# Designing a minibinder for biotin carboxyl carrier protein

The target is the biotin carboxyl carrier protein of acetyl-CoA carboxylase from Pediococcus argentinicus.

Target sequence: MGLIMDSKEIEHLLGLIEKSSLKKFKMQDGDFKLSVQKQDQKSGSGIEQPTSIPENTNIDVVESENLVEIKAPFVGVSYLAPSEDQPAYKKVGDSVKEGEIVCLIEAMKMFNEVKSPISGFVEEVLVESGQLVEFDQPIMKVRLSK

Starting binder: SRRRMRRALREYQEFALEQFVRRRGITDPYEIELWRVVMRLQLRSYMRRGLIRFPGFDEDDDDQ

The predicted pose of the binder on its target:
Amino acid sequence: MGLIMDSKEIEHLLGLIEKSSLKKFKMQDGDFKLSVQKQDQKSGSGIEQPTSIPENTNIDVVESENLVEIKAPFVGVSYLAPSEDQPAYKKVGDSVKEGEIVCLIEAMKMFNEVKSPISGFVEEVLVESGQLVEFDQPIMKVRLSK
Amino acid sequence: SRRRMRRALREYQEFALEQFVRRRGITDPYEIELWRVVMRLQLRSYMRRGLIRFPGFDEDDDDQ
Repeated sequence: MGLIMDSKEIEHLLGLIEKSSLKKFKMQDGDFKLSVQKQDQKSGSGIEQPTSIPENTNIDVVESENLVEIKAPFVGVSYLAPSEDQPAYKKVGDSVKEGEIVCLIEAMKMFNEVKSPISGFVEEVLVESGQLVEFDQPIMKVRLSK
Repeated sequence: SRRRMRRALREYQEFALEQFVRRRGITDPYEIELWRVVMRLQLRSYMRRGLIRFPGFDEDDDDQ
């Protein structure tokens, strides 16, 4: 299993979450997904019953399950094309394969190519060239191909 | 030069973390540390997968 973190790193994260004031924490990186919800009720016989969540939206939102965001892995200035006069690397409706360039992020006086971590079709572009993006900011929505 | 780039990247990530927590009003030190770790792990994953690259950083973590 090629996890992005080993068991000690996972335990470290869980410890930080437990000590924090957060009630929920979620992260996803490729195939790795971590979702934590803290419980503090002693009498909650149905306490973690996600049934209070289960209006049947998860099934009806298959399309939202099929939409994944490509997020900025680093802070910097984003550019959607290799230069101002060239077409964008990707635009709405284009296919994208894992490993294809989707934008540049200018950071530390360098233009760093950001490649897609997923394959699918570009549903929406959420940033503009010249826009400052921060860590974890959505850049594009991609509809996964099944 | 690799070691210098690695230090520069860490310093830049700390700047990014400061902006991230400030914008979100995060003041809980455990939550700040959580996000520091998440930011580092996600960038490490991208670099290992070849999805982003910084000169010199991907060669060596043995800094003597």

All structures and outcomes here are computed predictions, with nothing measured in a lab.

## D28N+E33A

Q: The binder's loop residue Asp28 rests against target Ser20 and hydrogen-bonds to Ser21, while Glu33 in its second helix touches target Leu16. Is D28N+E33A predicted to improve recognition?

A: No, predicted recognition worsens. Ala33 still reaches Leu16, but Asn28 only grazes the serines. The lost hydrogen bonds are the likely cost, although neither swap is tested alone. The starting design remains the baseline.

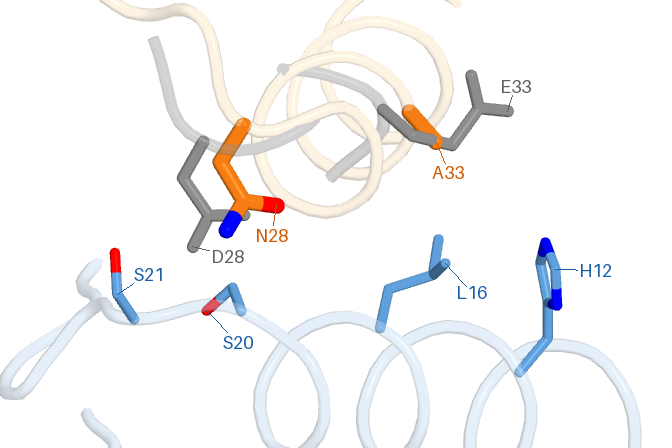
D28N+E33A near target His12, Leu16, Ser20 and Ser21, with old side chains in gray, new ones in orange and target residues in blue. Here and below, any dashes link polar atoms that lie close in one sampled model; the text goes by what most predictions agree on, which may be fewer bonds.

## R53D

Q: Arg53, in the binder's tail, just brushes target Asn112. Is the R53D variant predicted to be better, worse or tied?

A: Tied. Asp53 makes the same faint contact, so the charge probably matters little this far out. The baseline stays.

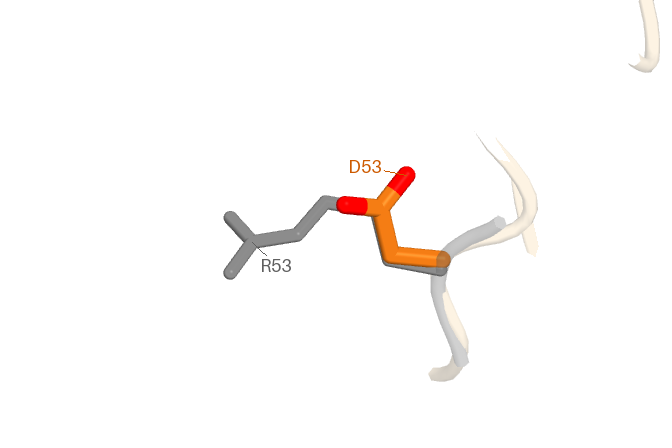
R53D, with no target residue close enough to draw.

## R44V+L51N

Q: Binder Arg44, in the second helix, forms a salt bridge with target Glu9 and a hydrogen bond to the backbone of Ile4. In the tail, Leu51 pairs backbones with target Lys115 and lies against Pro117. Which way, if any, does R44V+L51N move predicted binding?

A: Downward. Val44 loses both polar links, and Asn51 still touches Lys115 but gives up the backbone bond and Pro117. Binder Tyr46, Arg49 and Phe54 shed contacts too. Either swap could be responsible, and neither is kept.

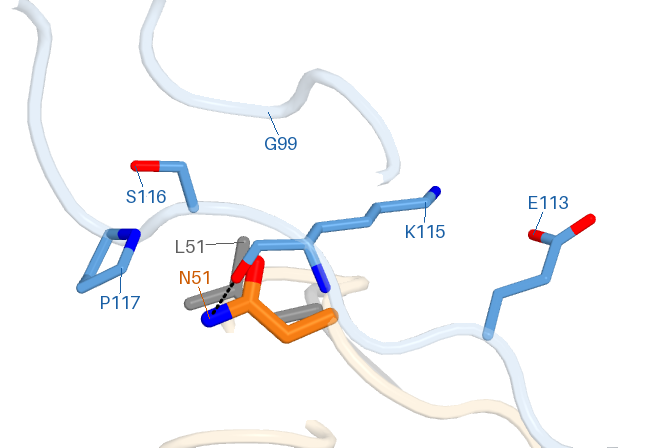
L51N beside target Lys115, Ser116 and Pro117.

## Q19R+E59P

Q: Neither Gln19 in the binder's first helix nor Glu59 in its tail has a lasting contact with the target. Is Q19R+E59P expected to outperform the baseline?

A: Yes, it is predicted to bind better. Arg19 forms a salt bridge with target Glu134, while binder Arg24 gives up its own bridge to that residue. Pro59 touches nothing. A long, positive side chain reaching an acid is the likelier explanation, though the swaps arrive together. Both enter the baseline.

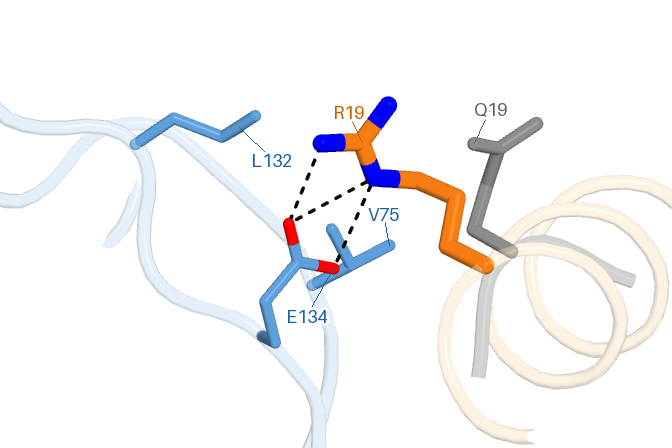
Q19R with target Val75, Leu132 and Glu134.

## R19Y+Y30S

Q: Binder Arg19 now pairs with target Glu134, and Tyr30, early in the second helix, leans on target Lys19 and Ser20. Does R19Y+Y30S represent a predicted improvement?

A: No, a regression. Tyr19 touches target Leu132 and Glu134 but cannot form a salt bridge, and binder Arg24 resumes that role. Ser30 keeps the same neighbors with a much smaller side chain. Lost charge or lost surface could explain the drop, and the baseline holds.

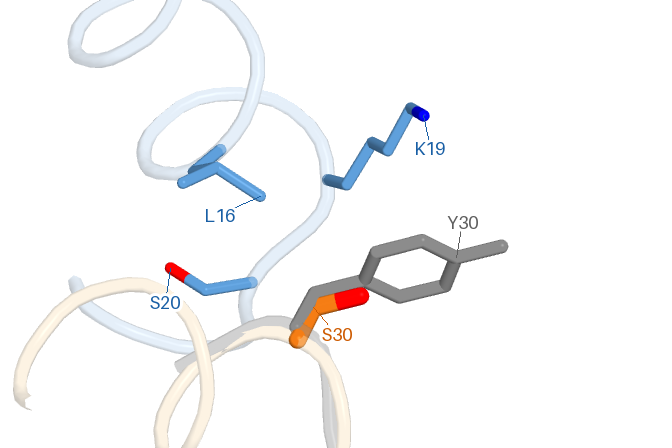
Y30S near target Leu16, Lys19 and Ser20.

## M39F

Q: Met39, midway along the binder's second helix, sits against target Phe135. How is M39F predicted to affect complex formation?

A: Complex formation is disfavored in the model. Phe39 still meets Phe135, but the binder's first helix loosens: Phe15 leaves target Val75, and Arg19 and Arg23 lie less snugly against Glu134. A rigid ring may crowd a space that flexible methionine fits. Met39 stays.

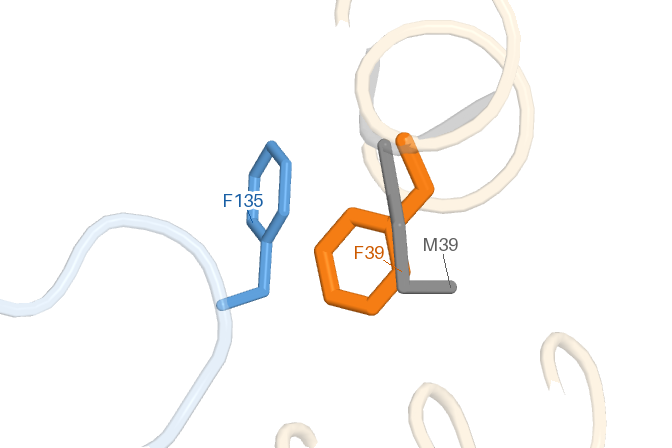
M39F against target Phe135.

## E31K

Q: Glu31, near the start of the binder's second helix, touches target Leu22. Does E31K confer better predicted recognition?

A: No, it worsens. Lys31 keeps the Leu22 contact, but binder Trp35 loses target Phe25. A long, positive side chain may disturb the way this end of the helix sits. The swap is dropped.

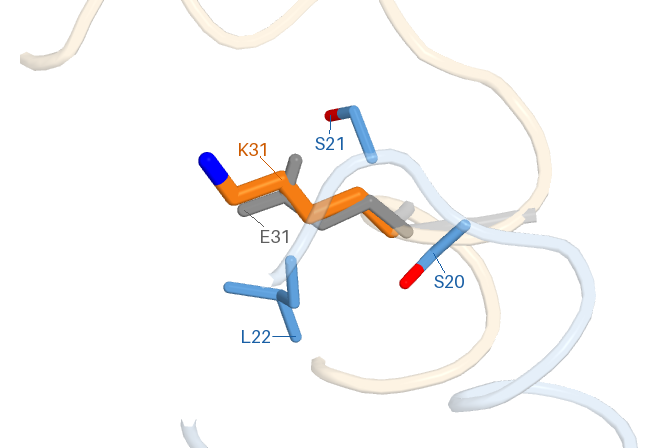
E31K beside target Ser20, Ser21 and Leu22.

## R19Q+S45A

Q: Binder Arg19 bridges to target Glu134, while Ser45 in the second helix touches target Ile4 and hydrogen-bonds to Asp29. Is the prediction for R19Q+S45A better, worse or a tie?

A: Worse. Gln19 falls out of contact. Ala45 keeps Ile4 but has no hydroxyl for Asp29, and binder Arg49 loses its salt bridge to that same aspartate. Two polar attachments weaken at once, so their shares of the loss are unclear. The baseline is unchanged.

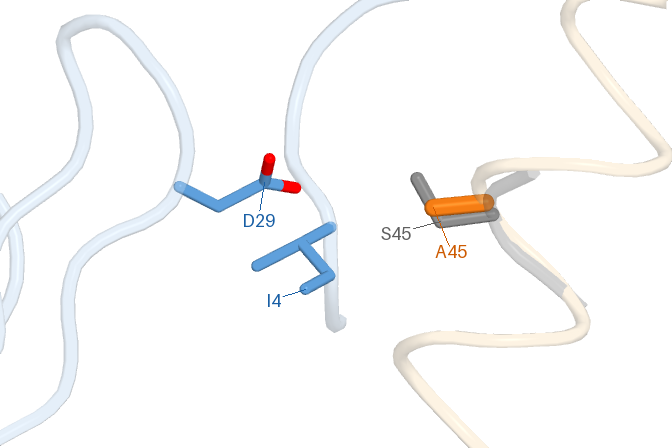
S45A with target Ile4 and Asp29.

## R24Y+E33Q

Q: In the baseline, Arg24 at the end of the binder's first helix forms a salt bridge with target Asp136, and Glu33 touches target Leu16. In what direction does R24Y+E33Q move predicted binding?

A: It stays about where it is. Tyr24 makes no lasting contact, Gln33 keeps Leu16, and the second helix picks up target Met1 and Leu3. The Asp136 bridge and the charge at binder position 33 seem dispensable, unless those gains mask a cost. Neither swap is kept.

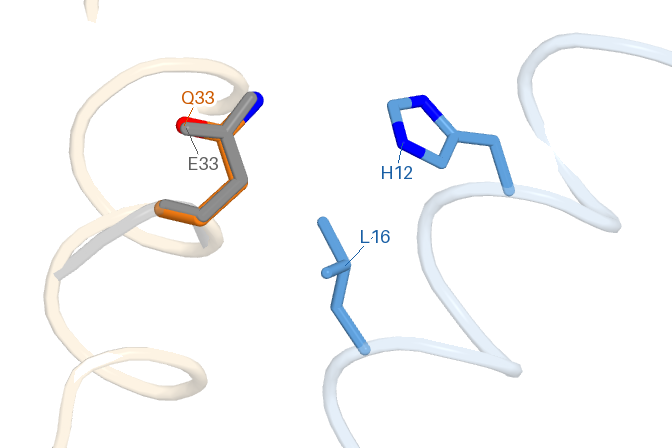
E33Q near target His12 and Leu16.

## V21A+P59D

Q: Val21 in the binder's first helix and Pro59 in its tail both stay clear of the target. Is V21A+P59D expected to beat the baseline?

A: No, predicted performance is on par. Neither new residue engages the target, and fresh contacts elsewhere with target Met1 and Leu3 bring no net gain. Proline's apparent dispensability supports Arg19 as the source of the earlier improvement. The baseline stands.

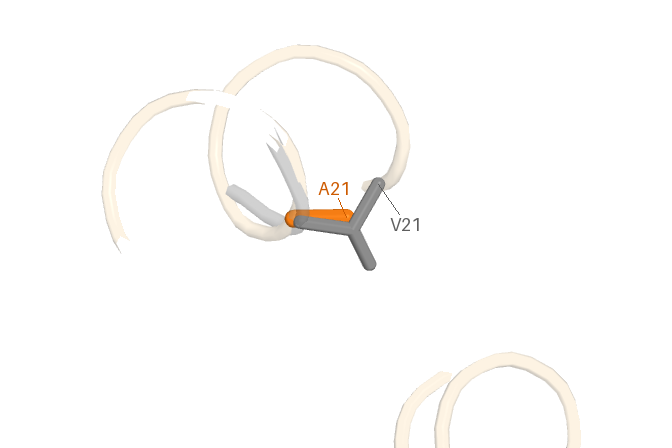
V21A, with no target residue near enough to show.

## L9F+R48Y

Q: Leu9 in the binder's first helix rests on target Met108, while Arg48 in the second has no regular partner on the target. Is L9F+R48Y a predicted improvement?

A: No, it is a step back. Phe9 still meets Met108 and Tyr48 stays unengaged. Binder Tyr12 gains a hydrogen bond to the backbone of target Val75, while binder Ile52 loses target Asn112. These small shifts do not clearly explain the result. Both swaps are discarded.

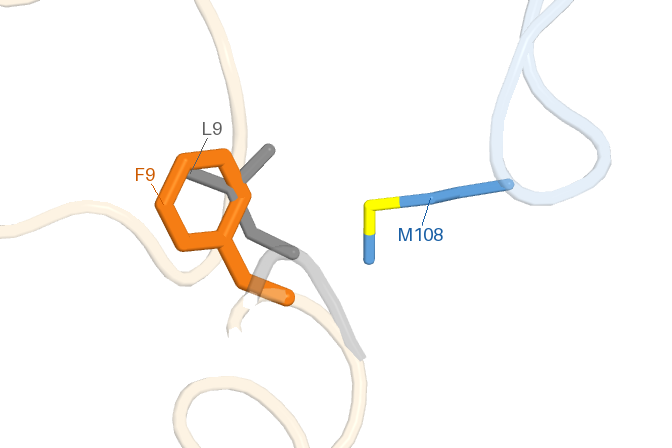
L9F against target Met108.

## Q42I

Q: In the baseline, Gln42 of the binder's second helix only skims target Ile4, Met27, Gln28 and Phe135. What is the predicted effect of Q42I on complex formation?

A: Complex formation is predicted to be favored. Ile42 settles against Met27 and Phe135, and binder Arg49 gains hydrogen bonds to the backbones of target Met1 and Pro117. A branched hydrocarbon probably suits this greasy patch better than an amide, which is costly to bury without good partners. Ile42 joins the baseline.

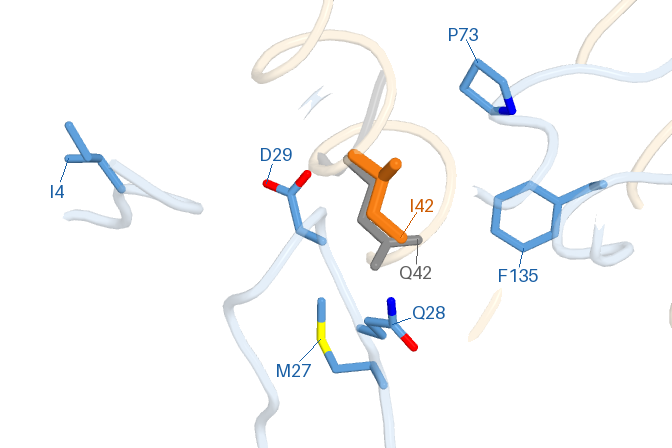
Q42I among target Ile4, Met27, Gln28 and Phe135.

## L9R

Q: Binder Leu9 now lies against target Phe74 and Met108. Does L9R improve predicted recognition?

A: No, recognition is essentially unaffected. Arg9 loses both contacts, and others shift, with binder Met5 leaving target Met110 and binder Ile42 reaching target Asp29. Position 9 appears to contribute little despite its hydrophobic neighbors. Leu9 is retained.

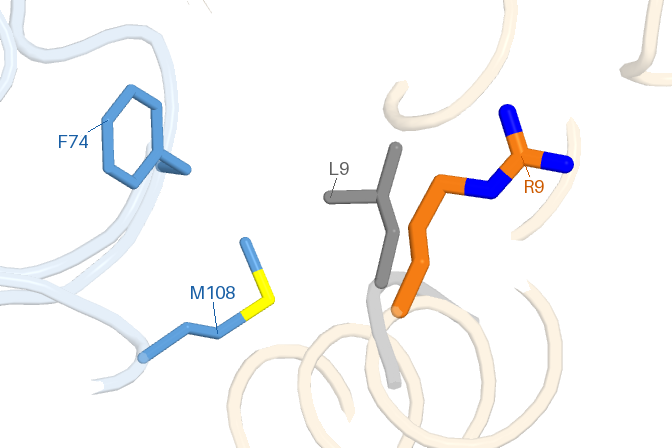
L9R near target Phe74 and Met108.

## E31G+R53D

Q: Binder Glu31 touches target Leu22, and Arg53 lightly brushes target Asn112. Is E31G+R53D predicted to come out better, worse or tied?

A: Better. Gly31 only grazes target Ser20 and Leu22, Asp53 remains peripheral, and binder Ser45 gains contact with target Ile4. R53D alone was neutral on the starting design, which points tentatively to glycine. Since lysine fared worse at position 31, the benefit may come from removing bulk rather than simply removing the acid, though the contacts do not establish this. Both swaps are carried forward.

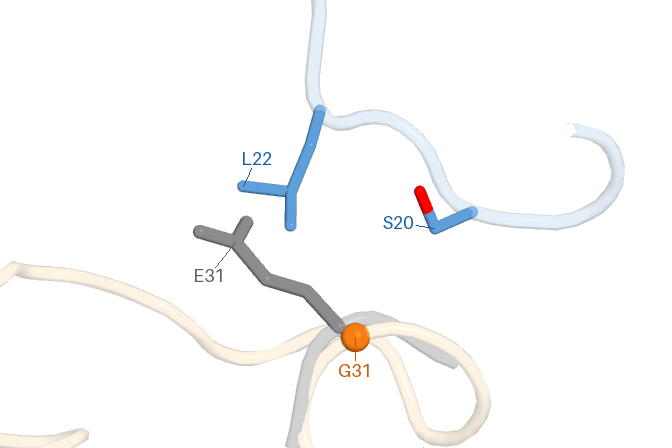
E31G beside target Ser20 and Leu22.

## S45A

Q: Binder Ser45 touches target Ile4 and hydrogen-bonds to Asp29. Which way, if any, does S45A alone shift predicted binding?

A: Downward. Ala45 touches target Leu3 instead, and binder Arg49 again loses its salt bridge with Asp29. With the swap isolated, the hydroxyl looks important, probably because it holds Asp29 where the arginine can reach it. Ser45 stays.

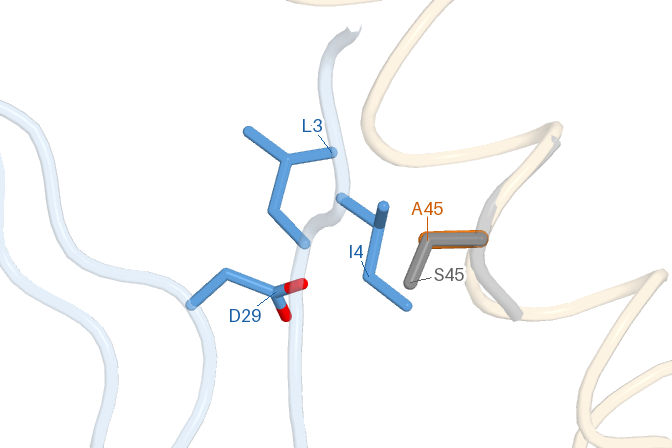
S45A with target Leu3, Ile4 and Asp29.

## L43P+I52V

Q: Leu43 in the binder's second helix rests on target Phe74, and Ile52 in the tail contacts target Asn112. Is L43P+I52V expected to outperform the baseline?

A: No, it is predicted to underperform. Pro43 only skims target Pro73. Val52 moves onto Phe74, while binder Leu9, Tyr12 and Gln13 all lose that ring. Proline cannot donate a backbone hydrogen bond and may distort the helix, making it the likelier cause, though it is not tested alone. Neither swap is kept.

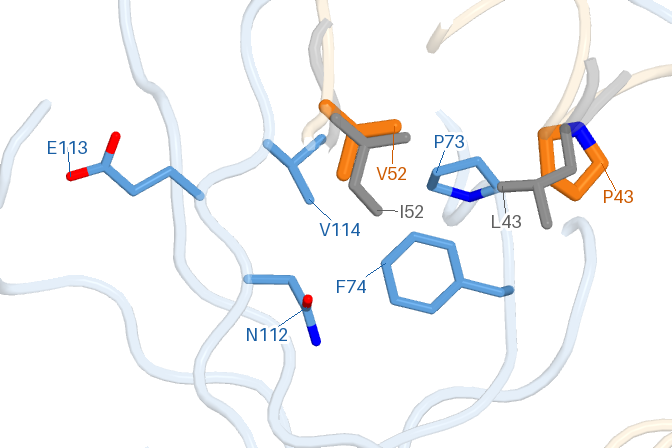
L43P+I52V near target Pro73, Phe74 and Asn112.

## The final design

The best design carries Q19R+E31G+Q42I+R53D+E59P. It is predicted to bind far better than the starting design, with a confidently modeled interface.

Final binder: SRRRMRRALREYQEFALERFVRRRGITDPYGIELWRVVMRLILRSYMRRGLIDFPGFDPDDDDQ

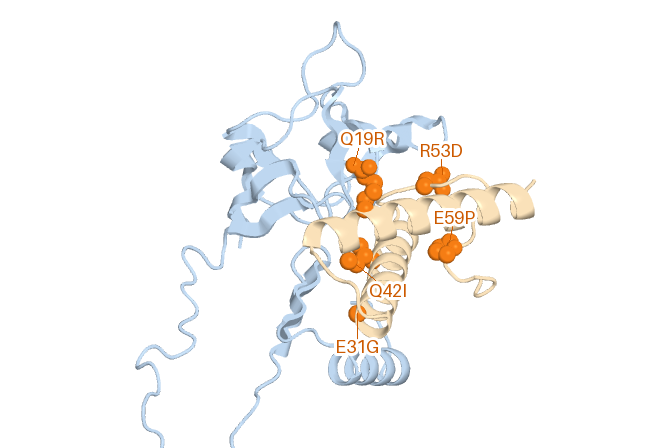
The final complex, with the target in pale blue, the binder in pale orange and changed side chains as orange spheres.

## What this target wants

The predictions favor a hydrophobic center. Binder Leu34, Trp35 and Val38 cover the patch around target Leu13, Phe25 and Met27, while Phe20, Met39 and Ile42 gather around target Phe135. Binder Tyr12, Leu43 and Phe54 meet target Phe74. Most of these positions are untested, but single swaps favor isoleucine over glutamine at 42 and methionine over phenylalanine at 39.

Around that center, the models favor matched polar partners: binder Arg19 and Arg23 for target Glu134, and binder Ser45 with Arg49 for target Asp29. Binder Asp28, Arg44 and Leu51 also look worth keeping for their links to target Ser21, Glu9 and Lys115, although that evidence comes from paired swaps. Glycine appears to suit binder position 31, while positions 21, 24, 53 and 59 look tolerant, and position 9 accepts arginine.

The predictions argue against a ring at binder position 39, lysine at 31, losing the hydroxyl at 45 and, less certainly, losing the charge at 19 or placing proline at 43.